Substitutions at a Minibinder Interface, Worked One at a Time

The target is a cystatin domain-containing protein from Tetranychidae, possibly shown as a single domain.

Target sequence: MKLILVIAVCLIGASHQFRFGGWQTSDANSETIKDLAQVATEHRNSQINSLYYRTLVEIKSAKQQVVNGMKYELTLVLADTNCAKQDAGAKLCPVGQGAAKEECVYTIWVESTKEEPAVTSSSCTDL
Starting binder, a minibinder of 64 residues: DPEEEFLRRFAEFKRKLLPILNRTNSGRIRRRIKLKIQVGVEFYKAGIFDTRGMERLYRRLASQ

A model of the two together, with the target as the first chain:
């Protein structure tokens, strides 16, 4: 059993990140994924040219992969709010009826030696 | 037996970090520490960390 695992790892050593880490489904309801979704939401608001806060309304799915650290891929739904970004820390920013929504795929890398999670890619599509 | 030992050490590690997490008023700092802890957990599950690797992580986070 252990010998077979060692042989399998050796046989795929040339692509060990690809085979060793492989993407695995992650629990979209875990605290870790919720924390990463907050990182993504903060990042989205820092990129958009709007005075209004865009809030997370759904985590559709999450995947994770062991690399040098952990890499996560989150598929999120964000929605417009009528809260100014400067008021977003005031907690409650309800999503209005008919608010525009977008689906965003975020890749975030959490490396043990770096202070902050790194958004390595993001792609958003209007819903 | 080795799994039981890991769980006991991990519980002790979490208890040592709890005062640090409770002292900070910054939700962002607390989130950052939690994410690094989870990297350690995943590395342990994947066999990259053993108990010494987890202890080094605990000590580094506790010294912050």
């Amino acid at each position: 059993m252990k010998l077979i695992l060692v042989i399998a790892v050796c046989l795929i050593g040339a692509s060990h990140q690809f085979r060793f880490g492989g993407w695995q489904t992650s629990d979209a309801n875990s605290e870790t994924i919720k924390d990463l979704a907050q990182v993504a939401t903060e990042h989205r608001n820092s990129q958009i040219n709007s005075l209004y806060y865009r809030t997370l309304v759904e985590i559709k799915s999450a995947k994770q992969q062991v690399v040098n650290g952990m890499k996560y891929e989150l598929t999120l739904v964000l929605a417009d709010t009528n809260c100014a970004k400067q008021d977003a820390g005031a907690k409650l920013c309800p999503v209005g009826q008919g608010a525009a929504k977008e689906e965003c795929v975020y890749t975030i890398w959490v490396e043990s030696t770096k202070e902050e999670p790194a958004v390595t890619s993001s792609s958003c599509t209007d819903l | 037996d080795p799994e039981e030992e890991f769980l006991r050490r991990f519980a002790e590690f979490k208890r040592k970090l709890l005062p640090i997490l409770n002292r900070t008023n910054s939700g962002r700092i607390r989130r950052r520490i939690k994410l690094k802890i989870q990297v350690g957990v995943e590395f342990y599950k994947a066999g990259i960390f053993d108990t010494r690797g987890m202890e080094r992580l605990y000590r580094r986070l506790a010294s912050q």

Every structure and every outcome below is computed, not measured, so whether any of these designs really binds is unknown.

Trial 1. Q: The first substitution is L35Q, made on the starting design. Binder L35 sits in helix 2 and packs against the target's L36. What does a polar side chain of similar length do here?
A: The variant scores far below the best design so far, which remains the starting design. The model finds no reliable placement for Q35, so no new contacts can be read. A likely reason is polarity: L35 offers the target's L36 an oily surface, and the amide of Q is a poor substitute for it.

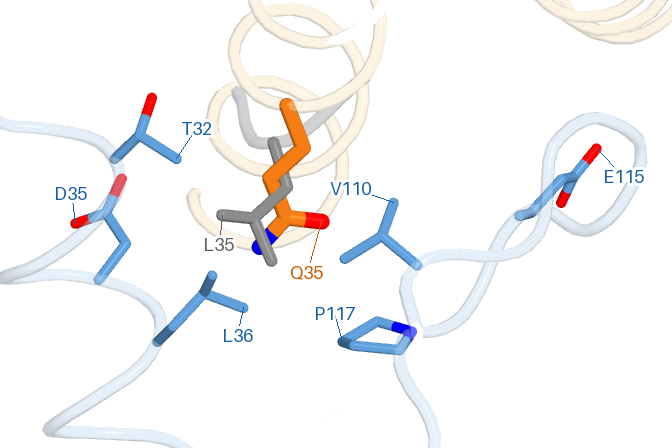
Close-up of L35Q, with the old side chain in gray, the new one in orange and the target's T32, D35, L36, V110, E115 and P117 in blue. Only one of the repeated predictions is pictured each time, with dashes for its possible hydrogen bonds; the description keeps to bonds found in a majority of the models.

Trial 2. Q: Next comes K36M, again on the starting design. Binder K36, also in helix 2, makes a hydrogen bond to the backbone of the target's K114. What follows if its charge is removed but much of its length is kept?
A: This one scores above the starting design, so K36M is carried forward. M36 gives up the hydrogen bond and packs on the target's E115 instead. The binder also shifts: L35 now reaches the target's P117 and F43 reaches S112, while R32 loses its contacts with E115 but keeps E116. Perhaps a long, uncharged side chain simply suits this spot better than a charged one, though the shift may contribute too.

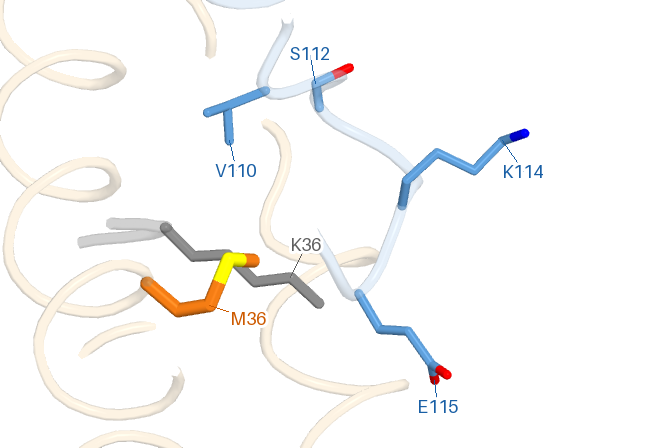
Close-up of K36M, with the target's V110, S112, K114 and E115.

Trial 3. Q: The best design so far now carries K36M, and the substitution tried on it is R56K. Binder R56, in helix 3, hydrogen-bonds to the backbone of the target's T113 and packs on E115. Is another positively charged side chain an adequate replacement?
A: The variant scores far below the best design so far, and R56 stays. K56 still packs on T113, but the hydrogen bond and the contact with E115 are gone. The binder also moves, and R28 loses its salt bridge with the target's E42. Charge is unchanged by this substitution, so charge alone cannot be the cause, and the contacts do not fully explain so large a drop.

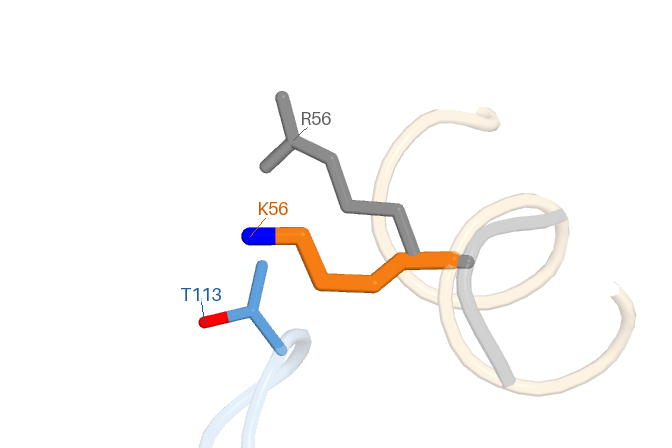
Close-up of R56K, with the old binder laid onto the new pose and the target's T113 drawn.

Trial 4. Q: R32L is tried on the same design. Binder R32, in helix 2, packs on the target's E116 and forms a salt bridge with it. Can an uncharged, oily side chain take over?
A: It scores far below the best design so far, which is unchanged. L32 has no dependable modelled position, so its contacts cannot be described. The probable reason is charge: R32 faces an acidic residue, and L has nothing to pair with it.

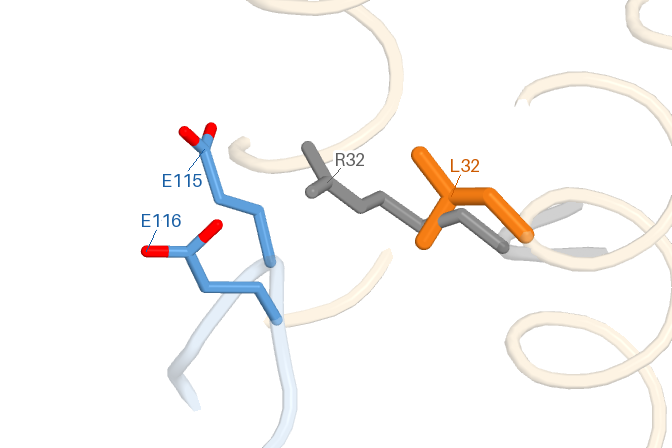
Close-up of R32L, with the variant laid onto the earlier design's pose and the target's E115 and E116 drawn.

Trial 5. Q: The substitution is now D50N, still on the design with K36M. Binder D50 lies in a loop, where it packs on the target's S112 and hydrogen-bonds to it. Does it matter if the side chain keeps its size but loses its negative charge?
A: The variant scores below the best design so far, by a plain rather than a large margin, and D50 is retained. N50 holds no steady contact with the target. Elsewhere R28 trades its salt bridge with the target's E42 for packing on E116, and L35 loses P117. The acid's charge may help to hold the contact with S112, but the whole binder shifts, so that reading is tentative.

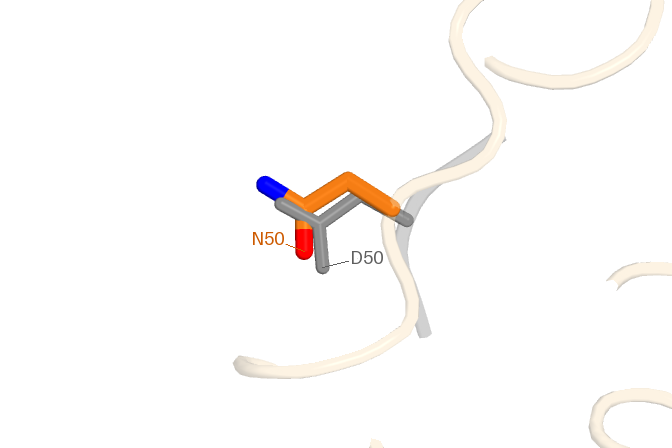
Close-up of D50N, with the old binder laid onto the new pose; no target residue is close enough to be drawn.

Trial 6. Q: Position 36 returns with M36V. In the best design so far, M36 packs on the target's E115. What happens with a shorter, branched side chain that is still oily?
A: The result scores far below the best design so far, and M36 stays. V36 makes no lasting contact with the target. L35 also loses P117 and I48 loses G69, although the binder's E42 gains a hydrogen bond to the target's Q64. Size is the likely issue: V is uncharged like M, but too short to reach what M36 reaches.

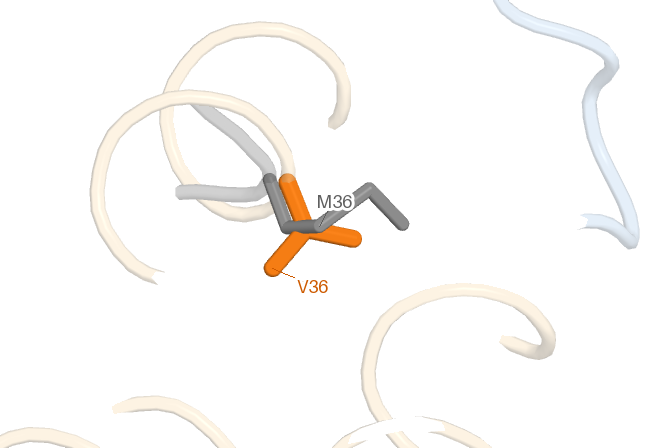
Close-up of M36V, with the old binder laid onto the new pose; no target residue is close enough to be drawn.

Trial 7. Q: Position 35 is also revisited, this time with L35V. With K36M in place, binder L35 packs on the target's L36 and P117. How does a smaller oily side chain compare?
A: It scores above the best design so far, so L35V joins K36M. V35 keeps P117 and exchanges L36 for the target's D35. Nearby, the binder's Q38 gains a hydrogen bond to that same D35, and the binder's E42 gains one to the target's Q64. V may fit because it stays oily while taking up less room, but the gains around it could matter just as much.

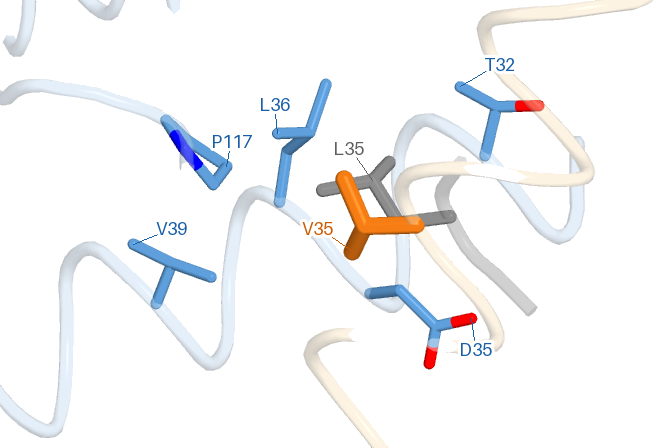
Close-up of L35V, with the target's T32, D35, L36, V39 and P117.

Trial 8. Q: G53K is tried on the design carrying K36M and L35V. Binder G53, in helix 3, has no side chain to offer; its backbone hydrogen-bonds to the backbone of the target's S112. Is there room for a long, charged side chain?
A: The variant scores far below the best design so far, and G53 is kept. No trustworthy placement emerges for K53. Size offers a reasonable explanation: where two backbones come this close, a bulky side chain is likely to crowd them.

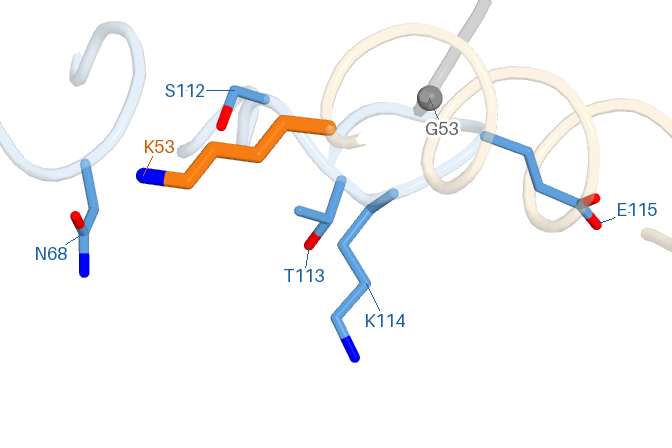
Close-up of G53K, with the variant laid onto the earlier design's pose and the target's N68, S112, T113, K114 and E115 drawn.

Trial 9. Q: R32L is tested again, now with both K36M and L35V present. In this design, binder R32 packs on the target's E116 and forms salt bridges with E115 and E116. Does the new setting alter the outcome?
A: Once more the variant scores far below the best design so far, which does not change. L32 again lacks a pose that can be relied on. As before, the simplest inference is that an oily side chain cannot answer the negative charge of the two acids.

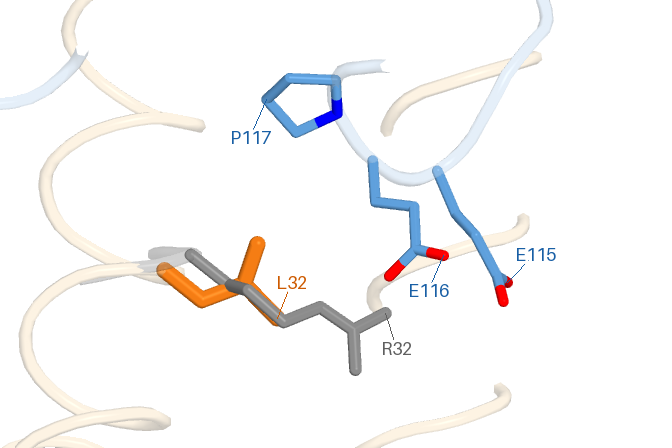
Close-up of R32L in the design with K36M and L35V, with the variant laid onto the earlier pose and the target's E115, E116 and P117 drawn.

Trial 10. Q: The substitution is Q38K, on the same design. Binder Q38, in helix 2, packs on the target's E31 and T32 and hydrogen-bonds to D35. What does a positive charge do in this position?
A: This variant scores above the best design so far, and Q38K is carried forward with K36M and L35V. K38 packs on E31, T32 and D35 and forms a salt bridge with D35. In return, the binder's K34 loses its own salt bridge with D35. The gain plausibly comes from placing a positive charge beside two acidic residues.

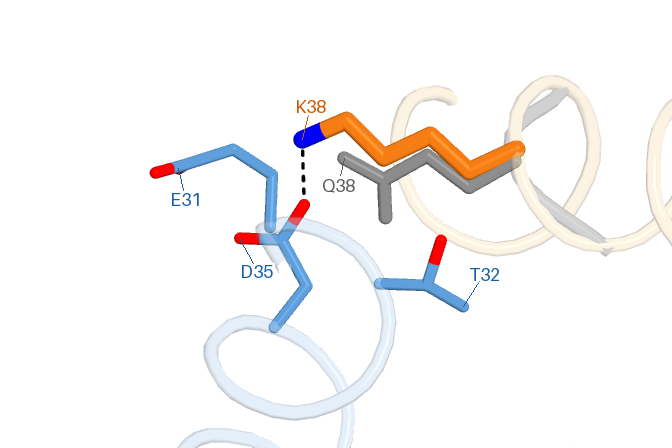
Close-up of Q38K, with the old binder laid onto the new pose and the target's E31, T32 and D35 drawn.

Trial 11. Q: R32L appears a third time, on the design that now holds K36M, L35V and Q38K. Binder R32 packs on the target's E116 and forms a salt bridge with it. With K38 added to the same helix, can R32 be spared?
A: No: the variant scores far below the best design so far, and R32 remains. The modelled position of L32 is again too uncertain to interpret. The extra positive charge at K38 does not appear to make up for the one lost opposite E116.

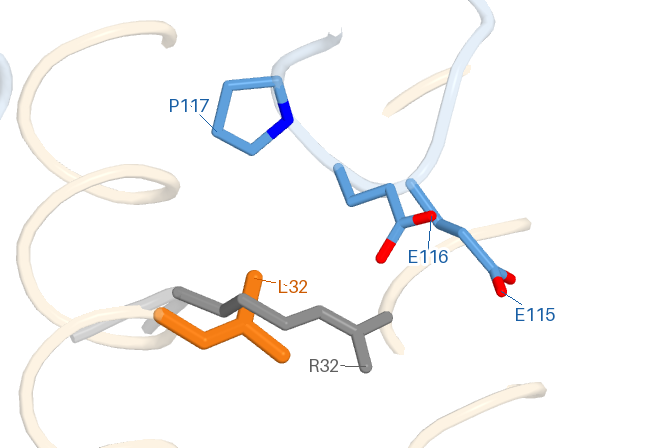
Close-up of R32L in the design with K36M, L35V and Q38K, with the variant laid onto the earlier pose and the target's E115, E116 and P117 drawn.

Trial 12. Q: V35I is made on the same design. Binder V35 packs on the target's D35 and P117. Does a slightly larger oily side chain change anything?
A: The variant scores level with the best design so far, and V35 is kept. I35 holds D35 and P117 and adds the target's L36. Against that, K38 no longer packs on E31 or T32. The two side chains are alike in character, and the mixed changes in contact fit an even result.

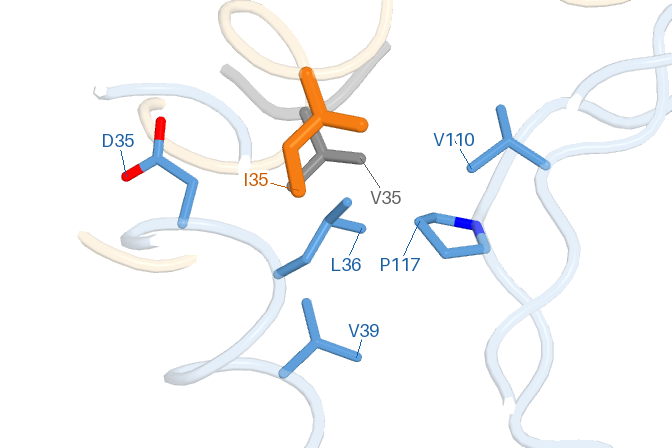
Close-up of V35I, with the target's D35, L36, V39, V110 and P117.

Trial 13. Q: L57A moves to helix 3, where binder L57 packs on the target's E115. What does cutting the side chain down cost, if anything?
A: It scores below the best design so far, a plain loss, and L57 stays. A57 still packs on E115, but V35 loses P117 and M36 loses E115, while R28 gains a salt bridge with the target's E42. The smaller side chain probably fills less space, leaving its surroundings less well supported.

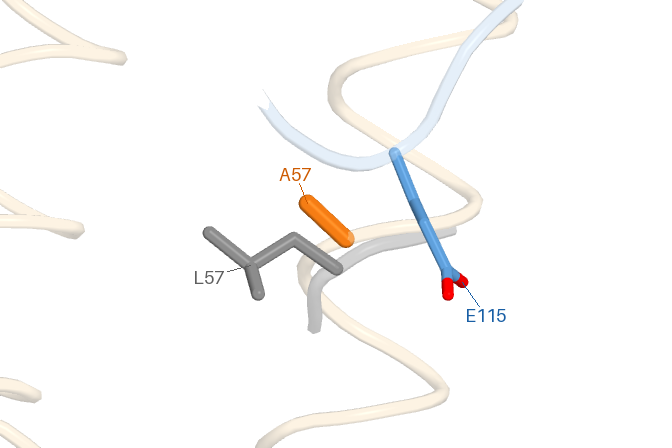
Close-up of L57A, with the target's E115.

Trial 14. Q: A46V enlarges a small side chain near the end of helix 2. Binder A46 makes only light contact with the target's H16, F18, V66 and M70. Is more oily surface useful here?
A: The variant comes out even with the best design so far, which keeps A46. V46 packs properly on V66 and M70, yet the binder's I48 lets go of V66. The added contact may simply be offset by the lost one.

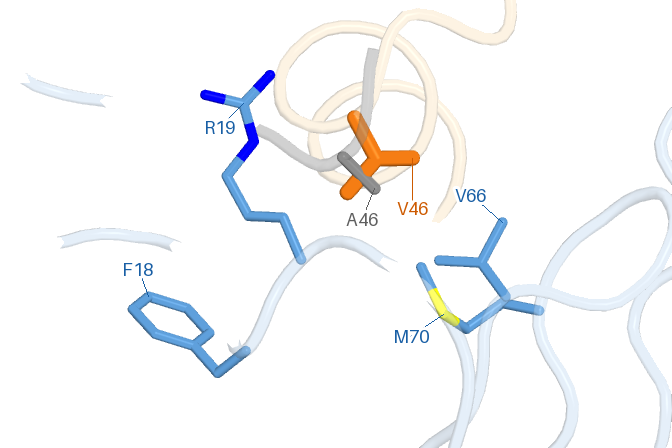
Close-up of A46V, with the target's F18, R19, V66 and M70.

Trial 15. Q: E42P changes binder E42, which lies within helix 2 and lightly brushes the target's Q64, M70 and Y72. With so little contact at stake, is the position free to change?
A: The variant scores far below the best design so far, and E42 is retained. P42 receives no secure placement. The slight contacts of E42 do not account for such a large drop; a likelier cause is that proline tends to disrupt a helix, and this helix carries much of the interface.

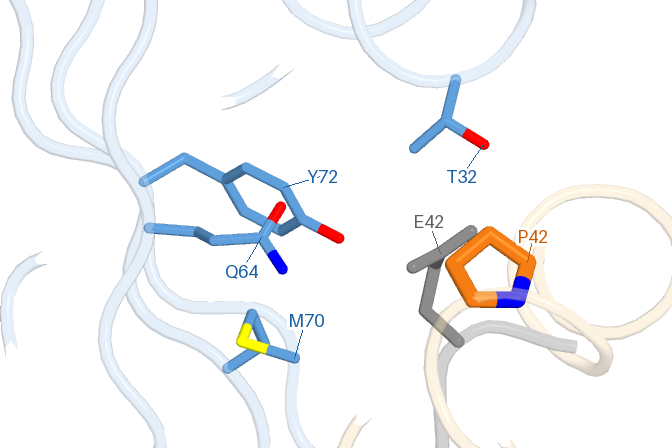
Close-up of E42P, with the target's T32, Q64, M70 and Y72.

Trial 16. Q: R28H replaces binder R28, in helix 2, whose only touch on the target is a light one at E42. Does the smaller ring of H do the job as well?
A: The two designs score about the same, and R28 is kept. H28 has the same light contact with the target's E42. Where a side chain does so little, exchanging it can be expected to change little.

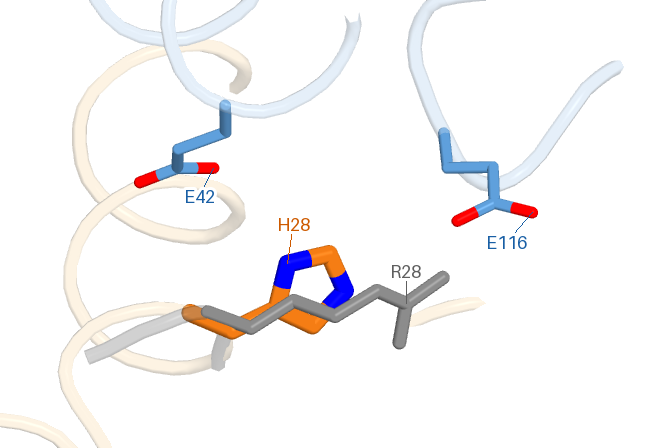
Close-up of R28H, with the target's E42 and E116.

Trial 17. Q: R56F returns to helix 3. In the best design so far, binder R56 hydrogen-bonds to the backbone of the target's T113. Can an aromatic side chain stand in for it?
A: The variant matches the best design so far without passing it, so R56 stays. F56 loses the hydrogen bond and packs on T113, while R31 gains packing and a salt bridge with the target's D35. The broad aromatic surface may compensate for the lost bond, perhaps with help from R31.

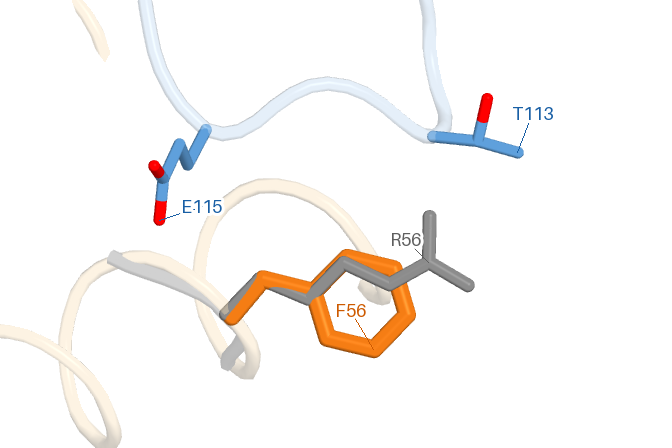
Close-up of R56F, with the target's T113 and E115.

Trial 18. Q: R56Y tries a second aromatic at the same position, where R56 still hydrogen-bonds to the backbone of T113. Does a ring carrying a hydroxyl group behave differently?
A: Again there is no real difference in score, and R56 is kept. Y56 packs on T113, much as F56 does, while R31 now lies near the target's K91, a like charge. Aromatic packing again seems an adequate exchange for the hydrogen bond.

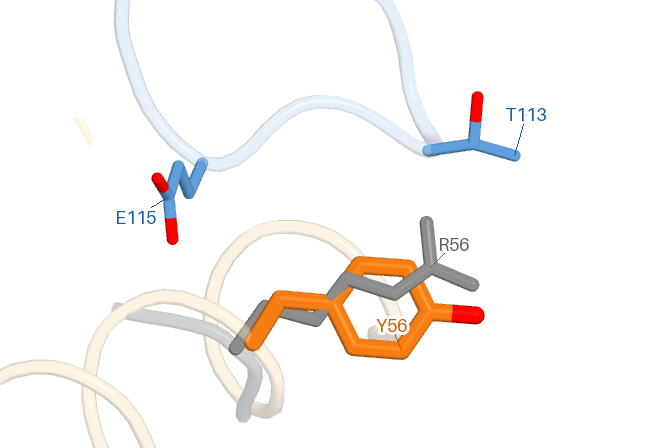
Close-up of R56Y, with the target's T113 and E115.

The overall best is therefore the design from trial 10, with K36M, L35V and Q38K. It scores far above the starting design.

Final binder: DPEEEFLRRFAEFKRKLLPILNRTNSGRIRRRIKVMIKVGVEFYKAGIFDTRGMERLYRRLASQ

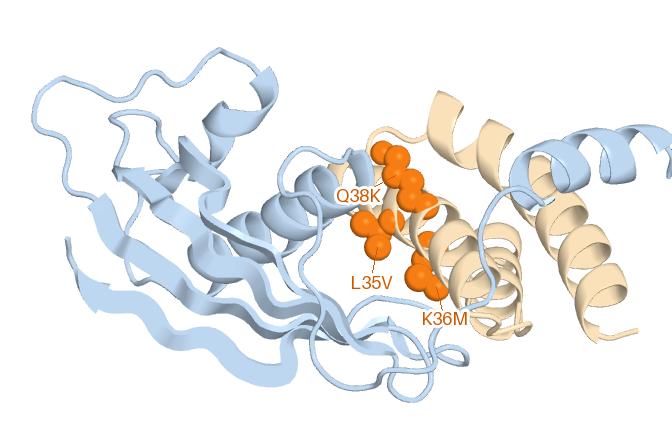
The whole final complex, with the target in pale blue, the binder in pale orange and the side chains that differ from the start as orange spheres.

What does this target want from a binder? The predictions favor a helix 2 that matches charge with charge and oil with oil. Position 32 needs a positive side chain facing the target's E115 and E116; L fails there in three successive backgrounds. Position 38 gains from K beside E31 and D35. Position 35 wants a branched oily side chain, V or I, and Q should be avoided. Position 36 favors the long, uncharged M over both the charged K and the shorter V.

The loop and helix 3 add a second patch around S112, T113 and E115. There the predictions favor D at 50, G at 53 and a full-sized L at 57. Position 56 accepts R, F or Y but not K, a pattern that the contacts only partly explain. Proline at 42 is best avoided, whereas 28 and 46 tolerate the one change tried at each. In the final model F43 also packs on G69, M70, V110 and S112, and R60 forms a salt bridge with E115, but neither was varied, so their importance remains untested.